A binder for this site on Cgi121, a KEOPS complex subunit from Methanomicrobia, had to handle a chemically mixed surface. Nonpolar side chains lay among acidic and basic ones, on helices, loops and a strand. Covering the nonpolar groups releases water favorably, but covering a charge is costly unless a suitable partner is supplied.

The target sequence was: MLDSEGKKQEKEHGINCRIVAGNLSISDVADFLSGLKAIAHKYAVTIQAMNAELIAGEEHIQSAVEKAIRALKREKGITSDLGLEILLYASGRRQIERALGMGVTEGKKNVAIVIVDERGEKELEVVAEEVKGKIGIEEVPIRELESDLSNSNKKGRIKEFFSITEDEVTAVGEEKLKMLVLERVALLDVLK

The starting design, a 64-residue minibinder, was: HETEEERDIRVLKESREMIRRLWKDEGIRDPKELAARIRKEFGGQLTSDVASQVLQLIERMPPQ

Co-folded model of the target and the binder:
Amino acid sequence: MLDSEGKKQEKEHGINCRIVAGNLSISDVADFLSGLKAIAHKYAVTIQAMNAELIAGEEHIQSAVEKAIRALKREKGITSDLGLEILLYASGRRQIERALGMGVTEGKKNVAIVIVDERGEKELEVVAEEVKGKIGIEEVPIRELESDLSNSNKKGRIKEFFSITEDEVTAVGEEKLKMLVLERVALLDVLK
Amino acid sequence: HETEEERDIRVLKESREMIRRLWKDEGIRDPKELAARIRKEFGGQLTSDVASQVLQLIERMPPQ
Repeated sequence: MLDSEGKKQEKEHGINCRIVAGNLSISDVADFLSGLKAIAHKYAVTIQAMNAELIAGEEHIQSAVEKAIRALKREKGITSDLGLEILLYASGRRQIERALGMGVTEGKKNVAIVIVDERGEKELEVVAEEVKGKIGIEEVPIRELESDLSNSNKKGRIKEFFSITEDEVTAVGEEKLKMLVLERVALLDVLK
Repeated sequence: HETEEERDIRVLKESREMIRRLWKDEGIRDPKELAARIRKEFGGQLTSDVASQVLQLIERMPPQ
């Protein structure tokens, strides 16, 4: 069966994605994006860079990737571009222009770069090494994306960007901010 | 009386439309040339962050 064979391949490798998180200085955004696009083309993968100040942890990105792939496989995506669809789910926004608020900008930045192979066939660590070499990122352990949530400035940026109200925070507890973000991602197709 | 967020969203929406026209009608393919045309049109409304987001829109255009 197609579903069994496809799910077997995905299950054997999980969601075939690799996240590179860390610091870098982006002096020319056009060159940065061009470099990532060239690598994505070379390996026939999707590469999407995101502002890590708006990322609530590894699970946040993994959920967005999973949901974006599922939406495109079902021909129910908001766009036809997997990278942009990932941004839409990760931002909890259905409007492209609002989702771009999670994109990278010029300057010294904390970024999260997700590398996705929809077919589950590529060795993504090879791609990740080429990405790191090309952009010169100071990679940090992926768990720091979630531990950074204890930072009050990052919490404030996330609450503002995702329109998380103080009533919601009170209802679940401050330590559960990630859960509210994941809810926005999970409910994208229902929320307007 | 447009807020800053509303202005940024409008500029991005108008930029996406303009990129499509430059691509289709004028045949411009160079990302930096497309970005320069957008910057000329919007001037100071194209802040550094919005300009970076415009570049993401441009990088998603098809190669032909």

All structures and binding outcomes here came from computation, and none was measured.

In the starting model, the binder's first helix lay against target E97 and R98, and its second reached target D28 and D31. Its third ran past target V29, A30 and L100, with E106 near one end and D81 near the other. Each step made one swap in the parent sequence, the best design up to that point.

## Step 1: S48H

As for S48H, the binder ended up with about the same predicted binding as before. Binder S48, on the third helix, had hydrogen-bonded to target E106. Histidine kept such a bond, added one to the E106 backbone and rested against that residue, while binder Q56 lost touch with target L33. The extra contacts brought no net gain, and the parent sequence stayed.

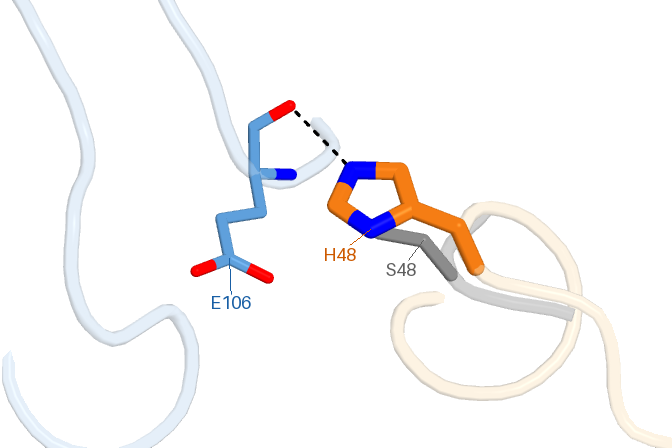
S48H beside target E106, with the old side chain in gray, the new one in orange and target residues in blue. Throughout, dashed lines are the polar contacts of just the one model drawn; the description keeps to bonds found in a majority of the models.

## Step 2: K32R

Once K32R was introduced, the predicted interaction with the target weakened sharply. Binder K32, on the second helix, had formed salt bridges with target D28 and D31. The arginine variant could not be placed reliably, so its contacts were unknown. Positive charge alone was apparently not enough, perhaps because the broad guanidinium group fitted less well than lysine's compact tip. K32 was retained.

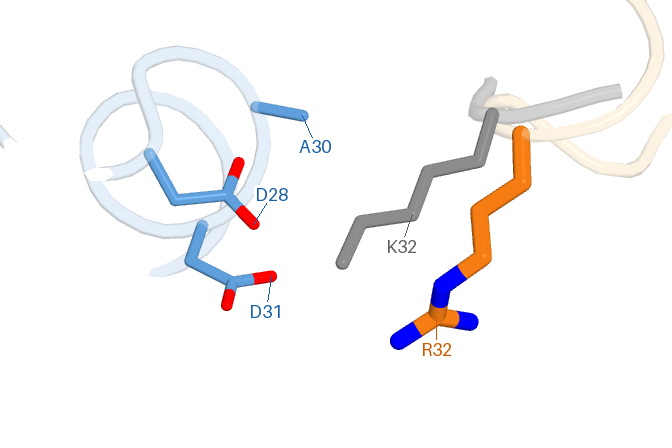
K32R laid onto the earlier design's pose, near target D28 and D31.

## Step 3: R60K

For the binder in complex with the target, R60K was predicted to be a strongly affinity-reducing change. Binder R60, late in the third helix, had paired with target D81, hydrogen-bonded to Q48 and lain against L84. No trustworthy arrangement emerged with lysine. It may have brought a long, charged chain into this spot without arginine's ability to satisfy several partners at once. The swap was dropped.

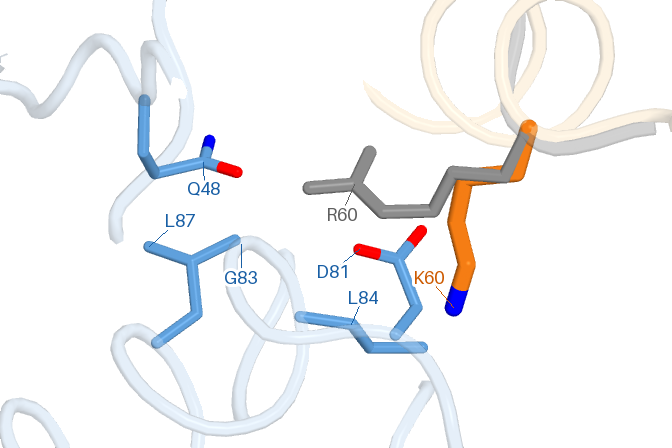
R60K superimposed on the earlier design's pose, with target Q48, D81 and L84.

## Step 4: E59K

As for E59K, the binder ended up binding far worse in the prediction. Binder E59, on the third helix, had made a backbone hydrogen bond to target K37, which lysine could in principle also make. Yet the variant's position on the target was left uncertain. Repulsion between the new positive charge and K37 was a plausible cause, and the parent sequence stood.

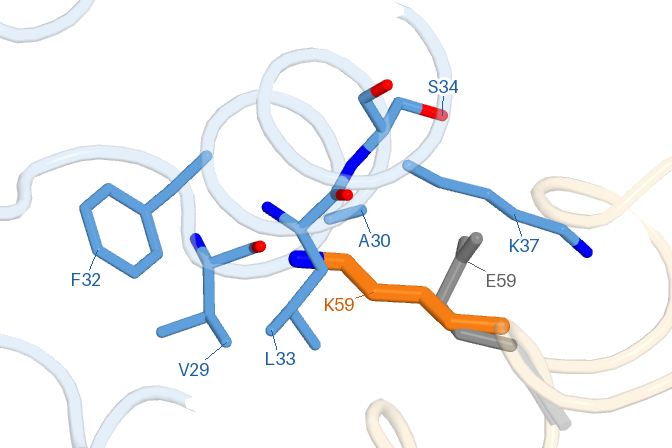
E59K laid onto the earlier design's pose, near target L33, S34 and K37.

## Step 5: I9W

Once I9W was introduced, the modelled interaction weakened. Binder I9, on the first helix, had leaned on target R98. Tryptophan did likewise, and binder Q56 gained a contact with target G103. These contacts did not explain the decline, although the rigid indole may have been too bulky here. Isoleucine stayed.

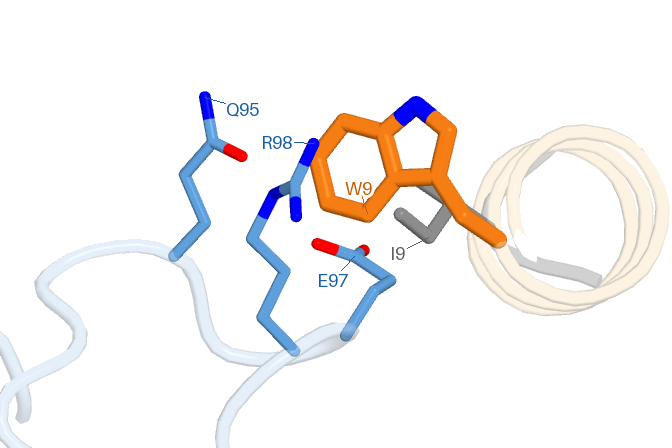
I9W with target Q95, E97 and R98.

## Step 6: Q56G

Q56G was computed to reduce the affinity of the complex greatly. Binder Q56, in the middle of the third helix, had nestled against target L33 and L100 and hydrogen-bonded to the backbone of V104. With glycine, the model found no dependable binding arrangement. Glycine removes the whole side chain and also destabilizes helices, and either effect could have been responsible. Q56 was kept.

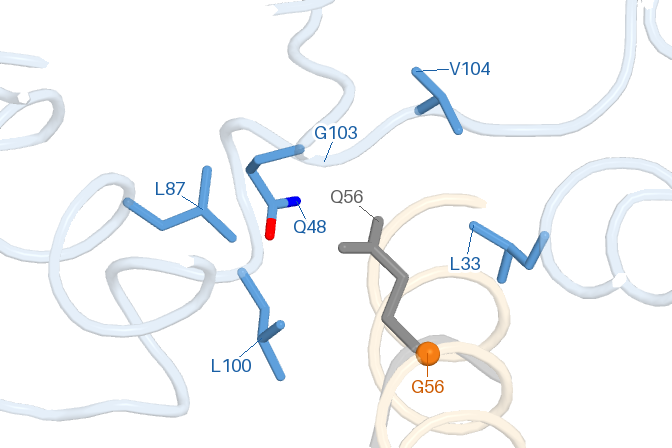
Q56G superimposed on the earlier design's pose, among target L33, L100 and V104.

## Step 7: K32A

As for K32A, the binder ended up with much worse predicted binding. Alanine could not replace the salt bridges from binder K32 to target D28 and D31, and again the complex could not be modelled with confidence. Together with K32R, this suggested that both the charge and the shape of lysine mattered in this parent sequence, which remained unchanged.

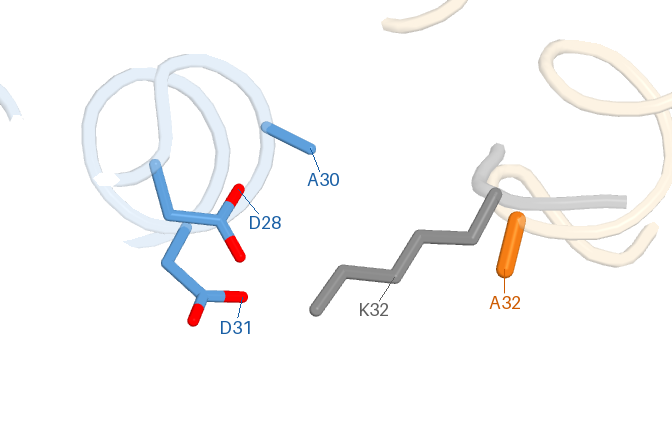
K32A laid onto the earlier design's pose, beside target D28 and D31.

## Step 8: R60S

Once R60S was introduced, the predicted interaction strengthened. Serine still touched target D81 and L84, but gave up arginine's salt bridge to D81 and hydrogen bond to Q48. Hydrogen bonds from binder D49 to target T105 and from binder S52 to the E106 backbone also disappeared.

The lost bonds could not explain an improvement. One reading that also fitted R60K was that a long cation paid a price here in crowding or lost hydration, which arginine partly recovered through its bonds, lysine did not, and serine avoided. R60S entered the parent sequence.

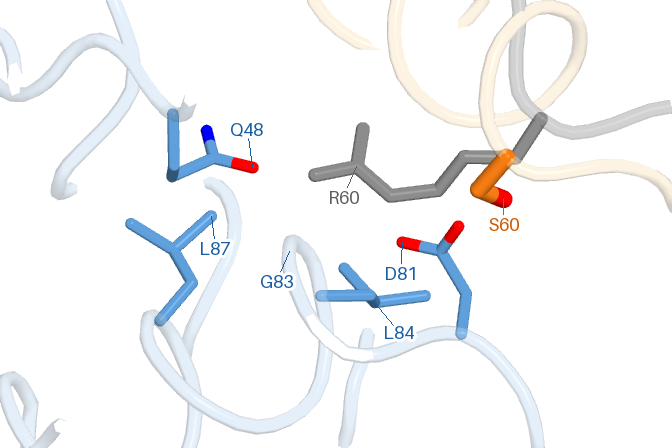
R60S with target Q48, D81 and L84.

## Step 9: L55P

For the complex, L55P was an affinity-reducing change in the model. Proline touched target V29 and A30, as binder L55 had, but binder D49 lost contact with target T105. Proline lacks the backbone NH that a helix needs, so it probably distorted the third helix. The swap was not adopted.

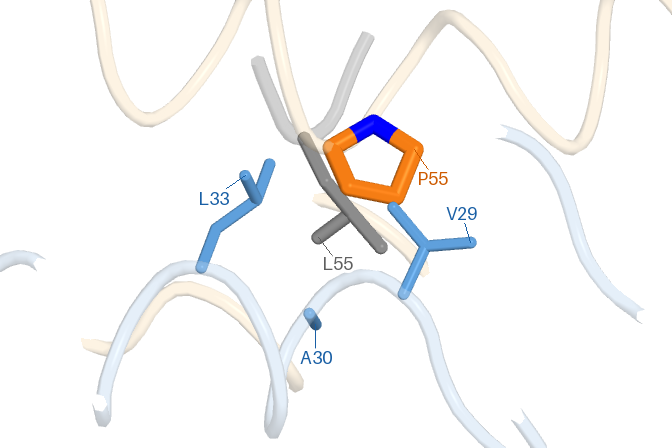
L55P facing target V29, A30 and L33.

## Step 10: I9L

As for I9L, the binder was expected to bind about as well as before. In the current parent sequence, binder I9 lay against both target E97 and R98, and leucine did the same. Beside the tryptophan result, this suggested that a medium aliphatic side chain suited the carbon stems of these charged residues, whatever its branching. I9 remained.

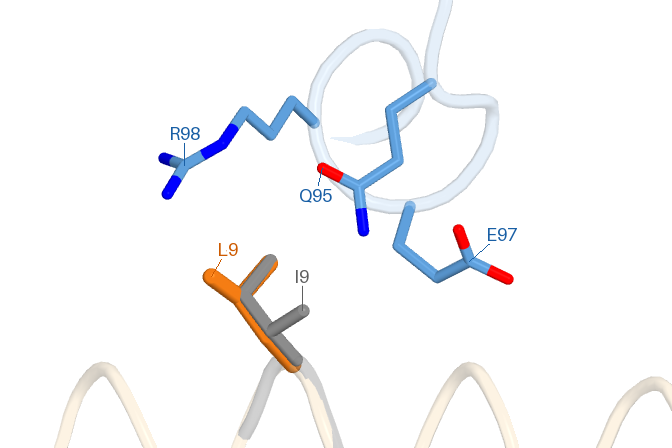
I9L against target E97 and R98.

## Step 11: S48K

Once S48K was introduced, the computed interaction grew stronger. The hydrogen bond from binder S48 to target E106 gave way to a salt bridge, with the lysine chain also lying along the glutamate. Histidine, usually uncharged, had touched E106 in an earlier parent without benefit, so the full positive charge was the likely advantage. S48K was carried forward alongside R60S.

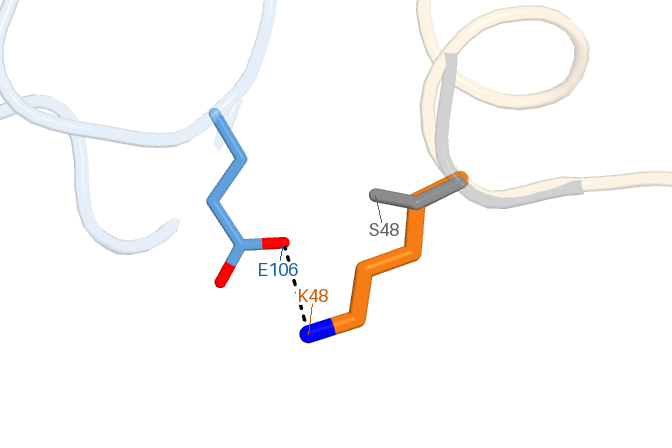
S48K next to target E106.

## Step 12: M61Q

M61Q was predicted to lower the binder's affinity for the target. Binder M61, in the loop after the third helix, only grazed target K37, as did glutamine. Elsewhere, binder E59 gained contact with target S34, while binder S60 lost contact with target D81. The end of the helix may have shifted, but the contacts gave no clear cause. Methionine was kept.

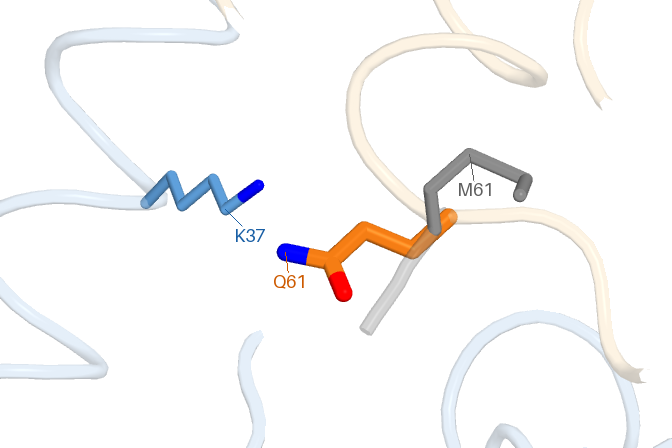
M61Q near target K37.

## Step 13: L55A

As for L55A, the binder ended up binding better in the model. Binder L55 had touched target V29 and A30, whereas alanine reached only A30. Meanwhile, binder Q56 gained a hydrogen bond to target Q48 and a contact with L87. The smaller side chain may have let the helix settle more snugly while, unlike proline, preserving its backbone. L55A joined the parent sequence.

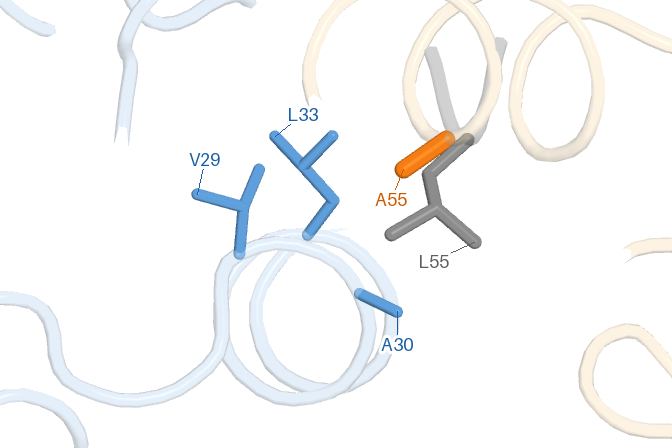
L55A with target V29, A30 and L33.

## Step 14: K13I

Once K13I was introduced, the predicted interaction became much weaker. Binder K13, on the first helix, had lain against target E97. Isoleucine kept that contact, while binder S60 came away from target D81. So small a difference hardly explained the size of the loss. Lysine had formed no salt bridge, but its charge may still have complemented E97, and β-branched isoleucine suits a helix less well. K13 stayed.

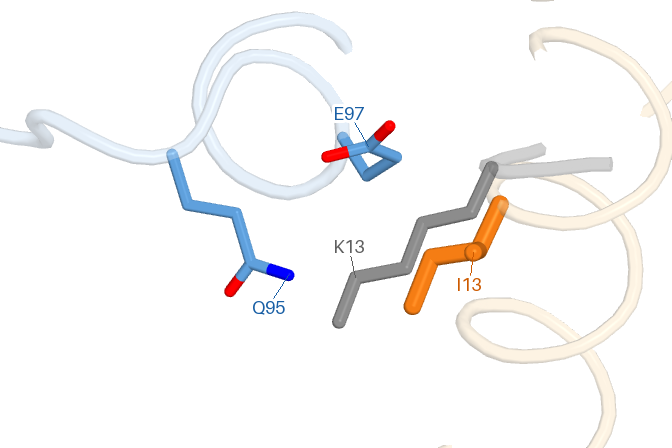
K13I beside target Q95 and E97.

## Step 15: L12V

For the binder in complex with the target, L12V was computed to be roughly affinity-neutral. Binder L12, on the first helix, had touched target E97 and L100. The shorter valine reached only E97, and binder D49 lost contact with target T105. Those lost contacts seemed to contribute little, but with nothing gained, leucine remained.

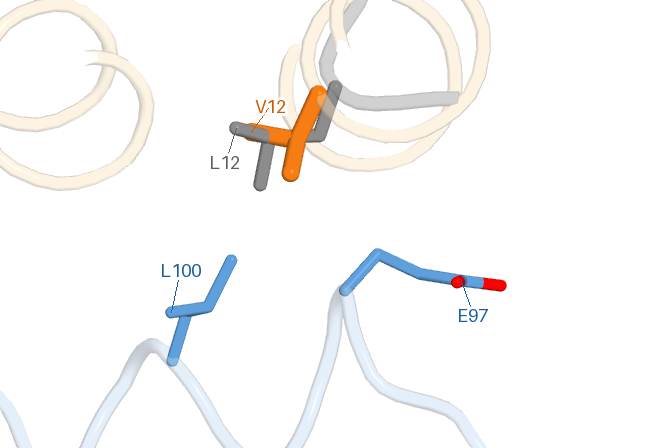
L12V with target E97 and L100.

## Step 16: E59M

As for E59M, predicted binding ended up about where it had been. Binder E59 by now lay against target L33, S34 and K37, with its backbone hydrogen bond to K37 intact, and methionine reproduced all of this. The negative charge therefore looked dispensable, which suggested that E59K had suffered mainly from adding a positive one. The swap was not taken up.

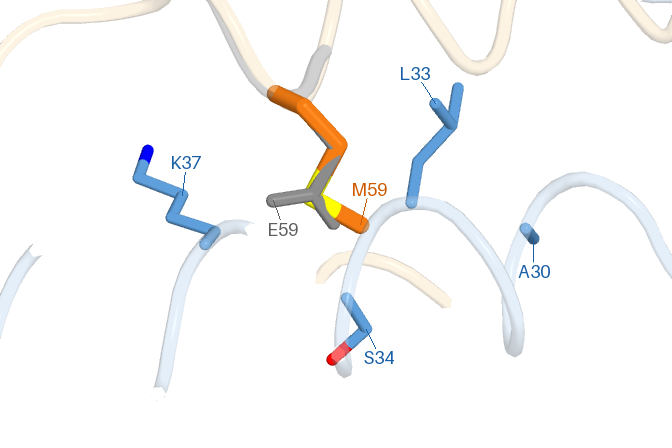
E59M against target L33, S34 and K37.

## The resulting design

The best design combined S48K, L55A and R60S. It was predicted to bind far better than the starting design, and its interface was modelled with confidence.

Its sequence was: HETEEERDIRVLKESREMIRRLWKDEGIRDPKELAARIRKEFGGQLTKDVASQVAQLIESMPPQ

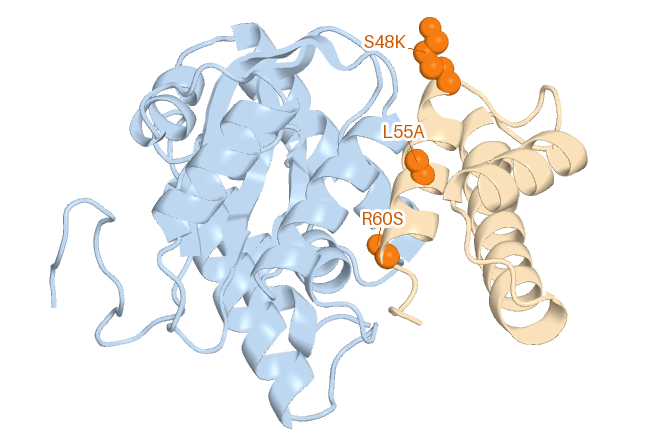
The whole final complex, with the target in pale blue, the binder in pale orange and side chains that differ from the start as orange spheres.

## What the target wanted

The predictions favored a third helix centered on binder Q56, which reached target Q48, L87 and L100, with binder Q53 and L57 also covering L100. Along this helix they preferred lysine at 48 opposite target E106, alanine at 55 against A30, and serine at 60 beside D81 and L84. Position 59 accepted glutamate or methionine.

On the first helix, binder E5 and R16 formed salt bridges with target R98 and E97, respectively, though neither was varied. The models favored moderate aliphatic side chains at 9 and 12 and lysine at 13. They also preferred methionine to glutamine at 61, and lysine to arginine or alanine at 32, although K32's salt bridges were absent from the final model.

The predictions argued against glycine or proline within the third helix, lysine at 59 or 60, tryptophan at 9 and isoleucine at 13. Overall, they favored well-placed charges and an intact, close-fitting helix over bulkier side chains or additional contacts as such.